Designing a nanobody against GrpE

The target is GrpE from an Acidobacteriota bacterium, possibly one domain of the protein: MEKDAIEKVESPECLEASDTPEPTPSELERLEQELEATRDQLLRTLADFENYRRRIEKEAESIGQAGKRDLLLGLLDVMDSFDQASHLTAEEAEASQGLQAIHRQLLNLLESHGVKPFHSLGEKFDPQLHEAVDTVEAEEVGVEPGTIVQEYQKGYRWDGRVLRPARVQVAR

The starting binder is a nanobody of 116 residues: EVQLVESGGGQVETGGSLRLSCQASGSEVTVDYQAWFRQRPGKEREFVATIELFFSSPTYGSSVKGRFTISRDNAKSTVYLQMNSLKPEDTAVYYCYATRRKKQSWGQGTQVTVSS

Folding the sequences together gives this model.
């Protein structure tokens, strides 16, 4: 609480009927010091409140994101089931048209919430993006060492951060 | 075993276009991905583009994004690579690649030469 006090008109009251004495010079210095100290304390309190408010807002966002993360990770298991359906034979392809449409809708929904798959085939292995669950000799497959030659499970980003790494086979 | 046959390579001037084809033969089997890799002179094979066949989801290497387009004709079991705005650094042997259940298959390659 701050009062901008005291634009009291600095003219003295020339006709004072009261016995109110004027403060002594040392009393003015004391009052000025107390005012400045109170002002400094108020400013520190306001700064502390602002820091507390920012921390609480950040904590609330973190709690919400943690819950949303758990739901999204569970949904990625459903996306993996669609990816496994990609192994259907050609004669089953007509029956899979509904699955393709649903998969596209789910991918669009994920993307609208900032969740996007990233491709791994042909990329250089990066431990921040990929989990190498298998290897092959780079010389045998004719690619540069460190090249990803198969993707077993898609990785996803959420708002630019890795939500789940891809599981891949790396040429070594 | 899937056999992959590339075609459509050749010589073209800078800024020109070519369309590569990769036909899978003897294949009653599903594949997870078909892709194009290229091998520039003195380099190992590098990724160019891939398409997930069931969902037709294309992905591109950074050096070719916006210039190359990968697509599939399901009726012909053929994957295409449309290469536009070609540059001399695109000169390479282009290989068709497919993965299926931990097996990798490569085509024989087709030469693309981009002249100044």
């Amino acid at each position: 609480m701050e009062k901008d006090a005291i634009e009291k008109v600095e003219s003295p009251e020339c006709l004072e009927a009261s016995d109110t004495p004027e403060p002594t010079p040392s009393e003015l210095e004391r009052l000025e010091q107390e005012l400045e100290a109170t002002r400094d304390q108020l400013l520190r309190t306001l700064a502390d409140f602002e820091n507390y408010r920012r921390r609480i807002e950040k904590e609330a966002e973190s709690i919400g994101q943690a819950g949303k993360r758990d739901l999204l990770l569970g949904l990625l298991d459903v996306m993996d089931s669609f990816d496994q359906a990609s192994h259907l034979t050609a004669e089953e392809a007509e029956a899979s048209q509904g699955l393709q449409a649903i998969h596209r809708q789910l991918l669009n929904l994920l993307e609208s919430h900032g969740v996007k798959p990233f491709h791994s085939l042909g990329e250089k292995f990066d431990p921040q993006l990929h989990e190498a669950v298998d290897t092959v000799e780079a010389e045998e497959v004719g690619v540069e060492p460190g090249t990803i030659v198969q993707e077993y499970q898609k990785g996803y980003r959420w708002d630019g951060r890795v939500l789940r790494p891809a599981r891949v086979q790396v040429a070594r | 075993e899937v056999q992959l046959v590339e075609s459509g390579g050749g010589q073209v001037e800078t800024g020109g276009s070519l369309r590569l084809s990769c036909q899978a033969s003897g294949s009653e089997v599903t594949v997870d991905y078909q892709a194009w890799f290229r091998q520039r002179p003195g380099k190992e094979r590098e990724f160019v583009a891939t398409i997930e066949l069931f969902f037709s989801s294309p992905t591109y290497g950074s050096s070719v994004k916006g210039r190359f387009t990968i697509s599939r004709d399901n009726a012909k079991s053929t994957v295409y690579l449309q290469m536009n705005s070609l540059k001399p650094e695109d000169t390479a042997v282009y290989y068709c690649y497919a993965t299926r259940r931990k097996k990798q298959s490569w085509g024989q390659g087709t030469q693309v030469t981009v002249s100044s």

The site spans GrpE's helices and loops from Phe82 to Leu107, and strands and loops around Leu121, Val143 and Glu151. The nanobody's CDR1 and CDR2 loops meet the helical side, while CDR3 and the framework lie along the strand side. Numbering runs sequentially along each chain, without an antibody scheme. All structures and outcomes here come from computer models and are untested in the laboratory.

The first candidate makes one change, Gln104Ile, and is predicted to strengthen binding greatly. This CDR3 glutamine hydrogen-bonds to the target's Gln169, whereas isoleucine packs against the target's Val149 and Gln150. The nanobody shifts, and its Tyr33 reaches the backbone of the target's Glu151. Burying a nonpolar side chain seems worth more here than the polar bond it replaces. This becomes the best design so far, on which later candidates build.

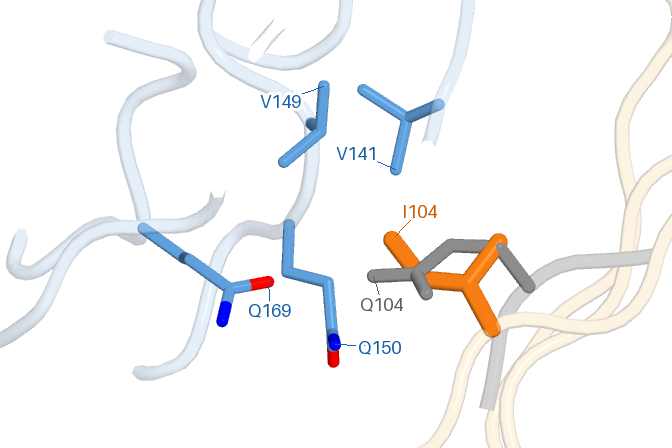
Gln104Ile near the target's Val149, Gln150 and Gln169, with the old side chain gray, the new one orange and target residues blue. Only one of the repeated predictions is pictured each time, with dashes for its possible hydrogen bonds; some don't hold up in repeat predictions, and the text doesn't count them.

Lys103Asn, next door in CDR3, is predicted to weaken binding sharply. Both side chains only graze the target's Gln150, so local contacts do not explain the result. Farther away, binder Tyr33 loses its new bond and Phe37 moves from the target's Leu121 to Val143. Lys103 stays.

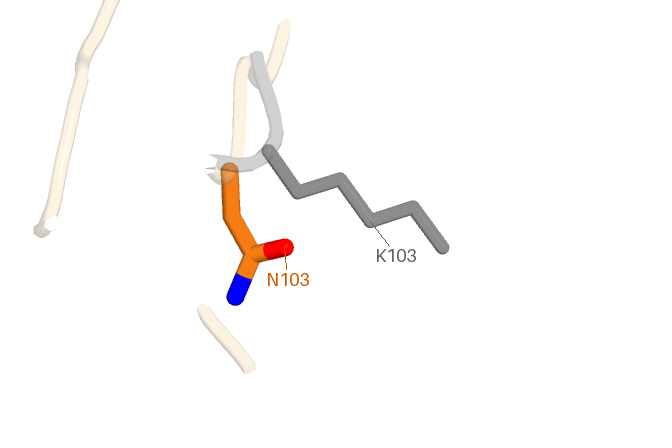
Lys103Asn, with no target residue near enough to draw.

Together, Asp32Tyr, Tyr33Met and Leu53Glu are predicted to weaken binding. Binder positions 32 and 53 have little contact before or after. The clearest loss is at 33 in CDR1, where tyrosine packs on the target's Leu121 and bonds to the Glu151 backbone, while methionine finds no stable partner. That is a plausible cause, though not an isolated one. The changes are dropped.

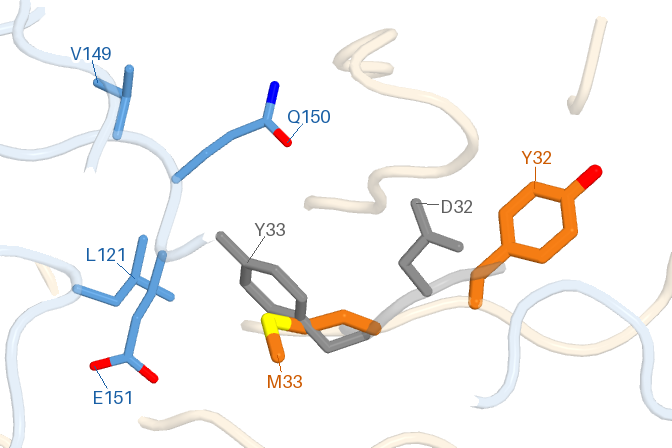
Asp32Tyr and Tyr33Met near the target's Leu121, Val149, Gln150 and Glu151.

With Thr59Ser and Ile104Val, binding is predicted to weaken considerably. Serine in CDR2 still meets the target's His119, as threonine does. Valine, one carbon shorter than isoleucine, keeps the target's Gln150 but loses Val149, and binder Tyr33 again loses its backbone partner. Position 104 may need reach as well as nonpolar character. Neither change is kept.

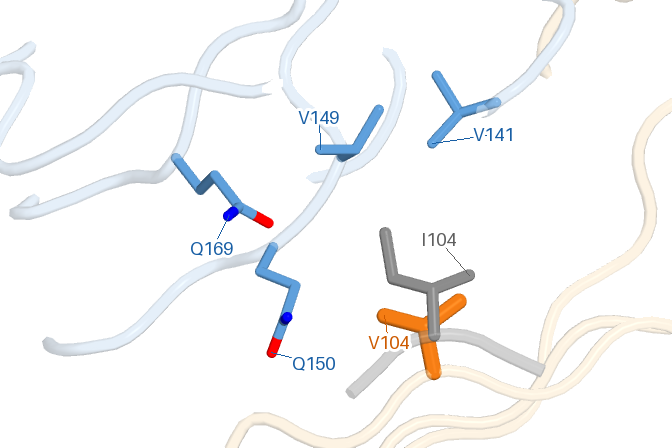
Ile104Val beside the target's Val149, Gln150 and Gln169.

The next candidate pairs Thr30Leu with Phe55Tyr and is predicted to strengthen binding. Leucine in CDR1 only brushes the target's His87 to Thr89, where threonine rests on His87. In CDR2, the ring at 55 leaves the target's Phe82 and Gln100, keeps His103, and now meets Leu107, Pro117 and Lys154, with a hydrogen bond to Asp83. Binder Phe54 picks up the target's Phe82 and His103. Tyrosine plausibly suits this mixed surface because it offers both a ring and a hydroxyl, though the credit belongs to the pair. Both changes carry forward.

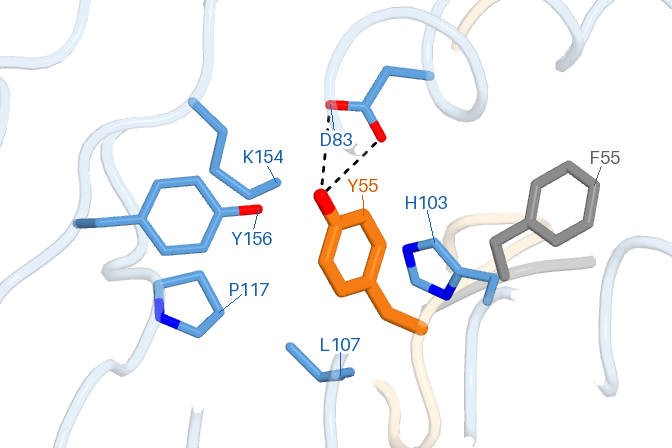
Phe55Tyr among the target's Asp83, His103, Leu107 and Lys154, with the old binder laid onto the new pose.

Phe54Leu with Thr99Asn is predicted to weaken binding relative to this new best. In CDR2, leucine keeps the target's Phe82, Gln100 and His103 and adds Ser86, but loses Ala85 and Leu99. Asparagine in CDR3 adds a hydrogen bond to the target's Gln150, which may not repay a less well filled space between the helices. The pair is discarded.

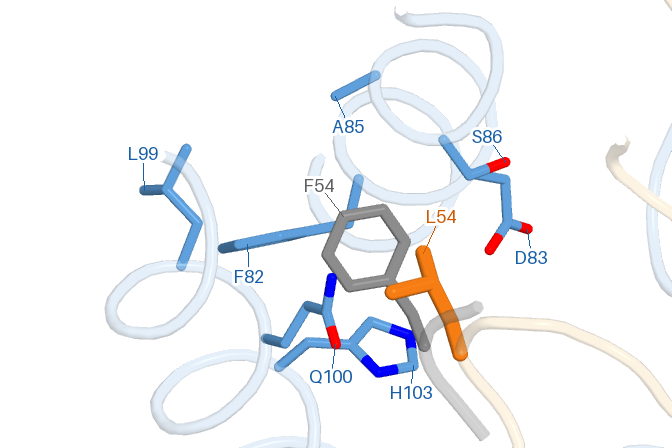
Phe54Leu among the target's Phe82, Ala85, Leu99, Gln100 and His103.

Combining Leu53Val, Phe54Leu and Lys102Arg is predicted to weaken binding greatly. Valine gives up the light contacts of Leu53, and Leu54 holds only the target's Ser86 and Gln100. The nanobody shifts, and its Tyr55 loses the bond to the target's Asp83. Since Arg102 in CDR3 makes the same contacts as lysine, the smaller CDR2 side chains are the likelier cause. None is kept.

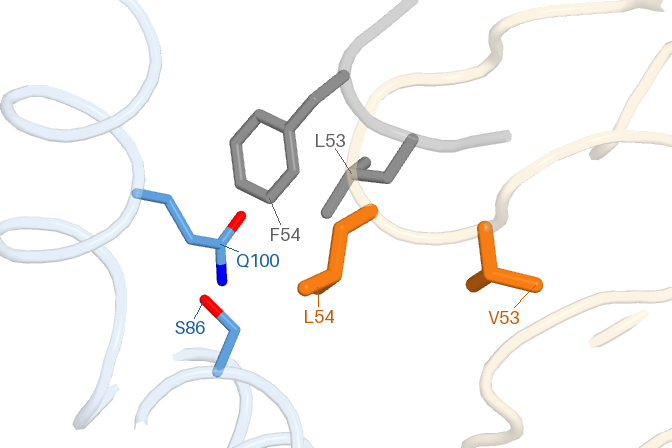
Phe54Leu and Leu53Val near the target's Ser86 and Gln100, with the old binder laid onto the new pose.

Val29Arg, Ser57Asp and Arg101Asn together are predicted to strengthen binding. None of the old side chains has a steady contact. The long arginine in CDR1 now lies along the target's Ser86, His87 and Leu88 and bonds to the His87 backbone, while binder Asp32 gains bonds to the backbone of the target's Ala85 and Ser86. Asp57 stays free and Asn101 only skims the target, so a better anchored CDR1 is the likeliest explanation. All three enter the best design so far.

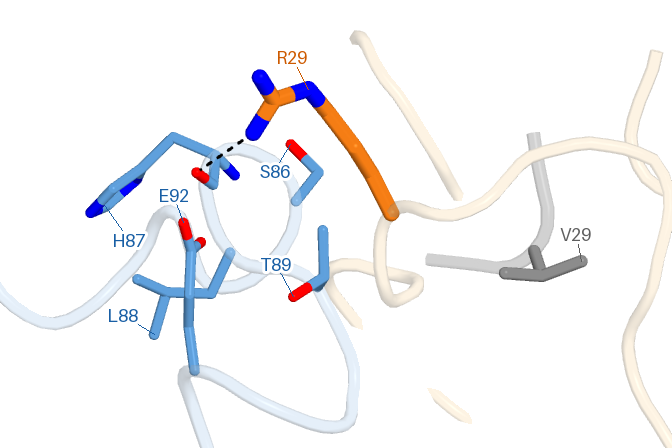
Val29Arg beside the target's Ser86, His87, Leu88 and Thr89, with the old binder laid onto the new pose.

Glu28Arg and Lys102Arg are predicted to strengthen binding further. In CDR1, a glancing contact becomes a backbone-to-backbone hydrogen bond with the target's Ala90. Such a bond does not use the side chain, so arginine may help position the loop, or simply remove a negative charge near the target's acidic Glu91 and Glu94. Position 102 keeps its contacts with the target's Gln150 and Tyr152. Both changes are retained.

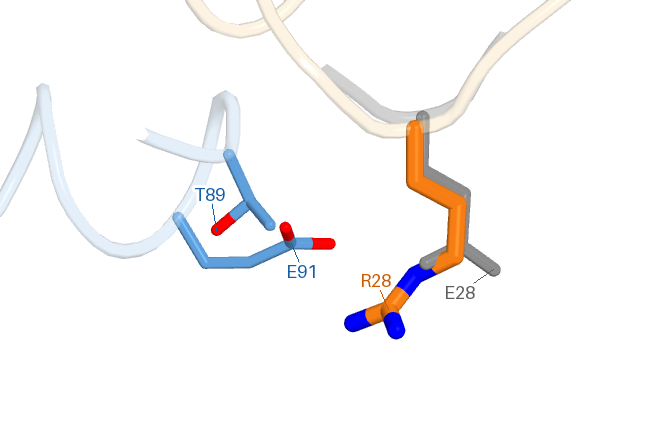
Glu28Arg near the target's Thr89 and Glu91.

Against that design, Arg28Asn with Phe54Leu is predicted to weaken binding. Asn28 lacks the backbone bond to the target's Ala90, and Leu54 misses the target's Leu88 and Leu99, which phenylalanine reaches. Binder Asp32 also loses its bonds to the target backbone. Either change could be responsible, and both are dropped.

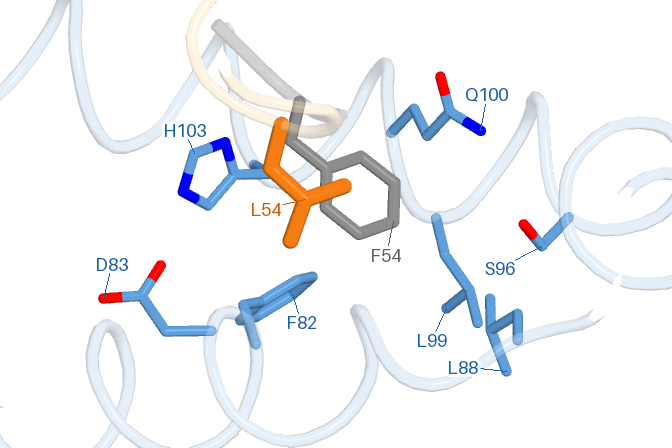
Phe54Leu among the target's Phe82, Leu88, Leu99 and His103.

For Leu30Phe with Phe54Ile, the prediction is much weaker binding. Phe30 gains the target's His87 but gives up Ala85 and a backbone bond with Leu88. Ile54 touches only the target's Ser86 and Gln100, and binder Arg29 and Asp32 lose their holds on the target backbone. Moving a ring from one loop to the other appears to unsettle both, so the best design so far stands.

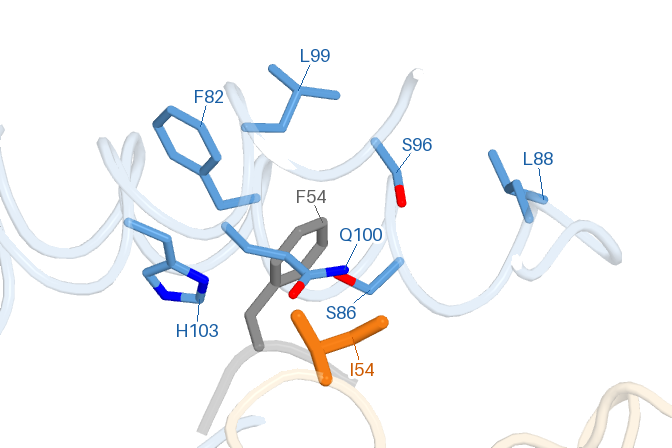
Phe54Ile near the target's Phe82, Ser86, Leu88 and Gln100.

Phe54Leu and Tyr55Lys are predicted to weaken binding. Leucine again misses the target's Leu88 and Leu99. Lysine keeps the target's His103 but loses Asp83 and Leu107, and puts a positive charge near the target's Lys154, where repulsion is expected. Both rings stay.

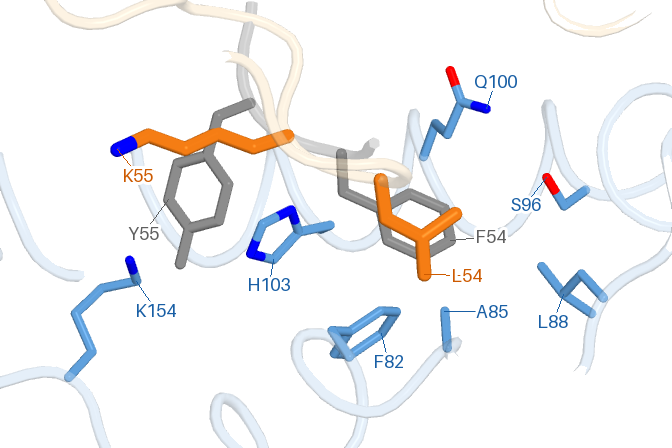
Phe54Leu and Tyr55Lys near the target's Phe82, Gln100, His103 and Lys154.

A candidate carrying Arg28Gly, Tyr55Phe and Tyr97Lys is predicted to weaken binding severely. The model cannot place it reliably, so its contacts are unknown. The changes put at risk the CDR1 bond to the target's Ala90, the CDR2 bond to Asp83, and the hold of CDR3 Tyr97 on the target's Leu121 and Val149 backbone. Their effects cannot be separated, and none is kept.

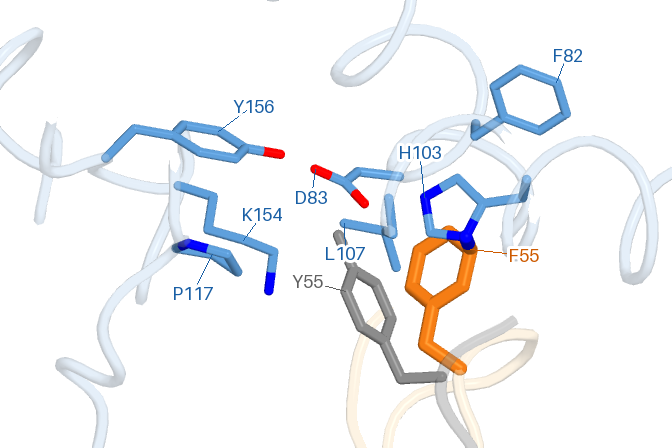
Tyr55Phe with the target's Asp83, His103, Leu107 and Lys154.

Changing two CDR1 neighbors, Asp32Pro and Tyr33Trp, is predicted to weaken binding. Proline rests on the target's Ser86 but cannot reproduce aspartate's hydrogen bonds to Ala85 and Ser86. Tryptophan still packs on the target's Glu151, without the bond tyrosine now makes to it. Packing alone seems a poor substitute here, and the pair is set aside.

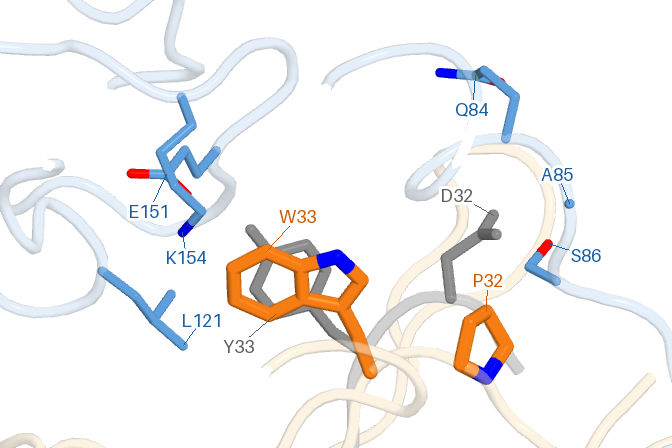
Asp32Pro and Tyr33Trp near the target's Ala85, Ser86 and Glu151.

Tyr55Lys, Arg100His and Arg102Lys are also predicted to weaken binding. In CDR3, position 100 loses only a faint contact and 102 keeps its partners. Lys55, however, gives up the tyrosine's network and merely grazes the target's Arg104, making it the leading suspect. The changes are not retained.

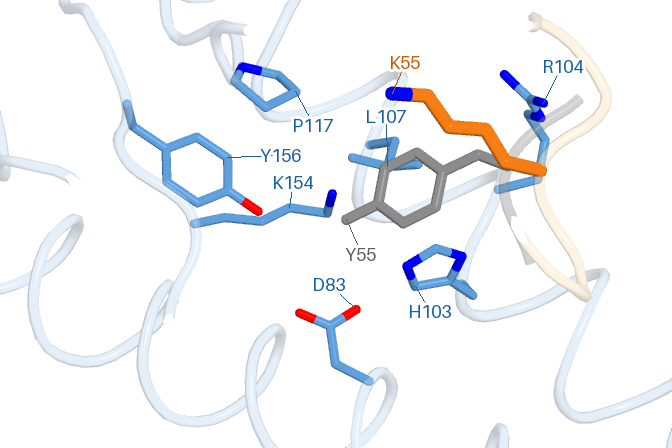
Tyr55Lys near the target's Asp83, His103, Arg104 and Lys154.

Asp32Glu with Arg100Tyr is predicted to weaken binding substantially. Both new side chains engage the target's His87, but the longer glutamate abandons aspartate's bonds to Ala85 and Ser86, and binder Leu30 loses the target's Ala85 and Ala90. This suggests that length matters at 32 even when charge is preserved, although Tyr100 may contribute. Both are dropped.

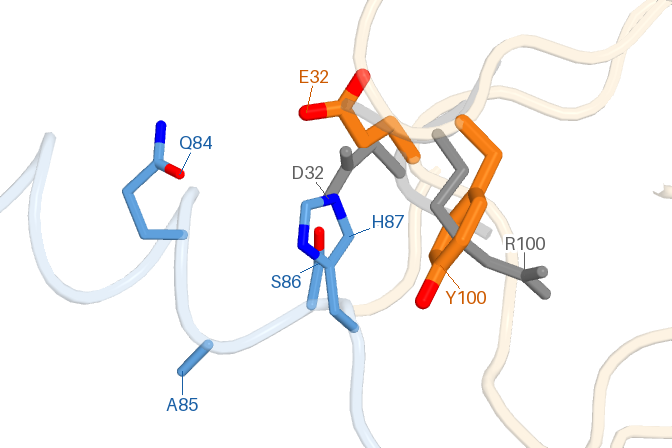
Asp32Glu and Arg100Tyr beside the target's Ala85, Ser86 and His87.

The best design overall carries Glu28Arg, Val29Arg, Thr30Leu, Phe55Tyr, Ser57Asp, Arg101Asn, Lys102Arg and Gln104Ile. It has a confidently modelled interface and is predicted to bind far more strongly than the start.

Its sequence is: EVQLVESGGGQVETGGSLRLSCQASGSRRLVDYQAWFRQRPGKEREFVATIELFYSDPTYGSSVKGRFTISRDNAKSTVYLQMNSLKPEDTAVYYCYATRNRKISWGQGTQVTVSS

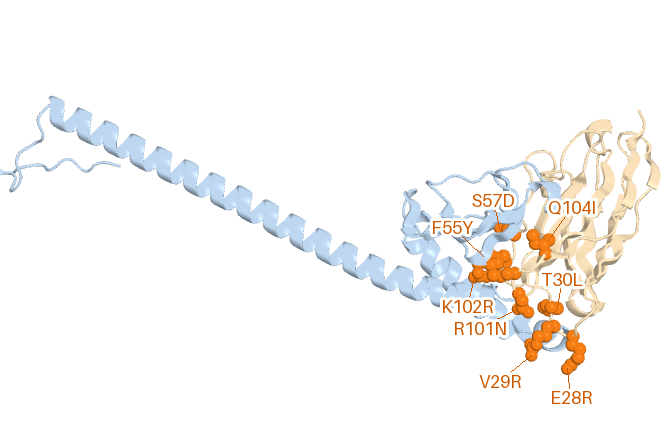
The final complex, with the target pale blue, the binder pale orange and side chains that differ from the start as orange spheres.

On GrpE's strand side, the predictions favor a nonpolar side chain at binder position 104 long enough to reach the target's Val149, with isoleucine the best of those tried. They favor keeping Lys103, for unclear reasons, and the tyrosines at 33 and 97, which hydrogen-bond to the target's Glu151 and Val149.

On the helical side, they favor two CDR2 rings: Phe54 against the target's Phe82, Leu88 and Leu99, and Tyr55 between its Asp83, His103 and Leu107. In CDR1, they favor Arg28, Arg29, Leu30 and a short Asp32, which together hydrogen-bond along the target's backbone from Ala85 to Ala90.

The predictions argue against smaller aliphatic residues at binder position 54, lysine at 55, and replacements that lose the bonds of Asp32 or Tyr33. Those warnings are inferences from changes made in groups, and only positions 103 and 104 are varied alone.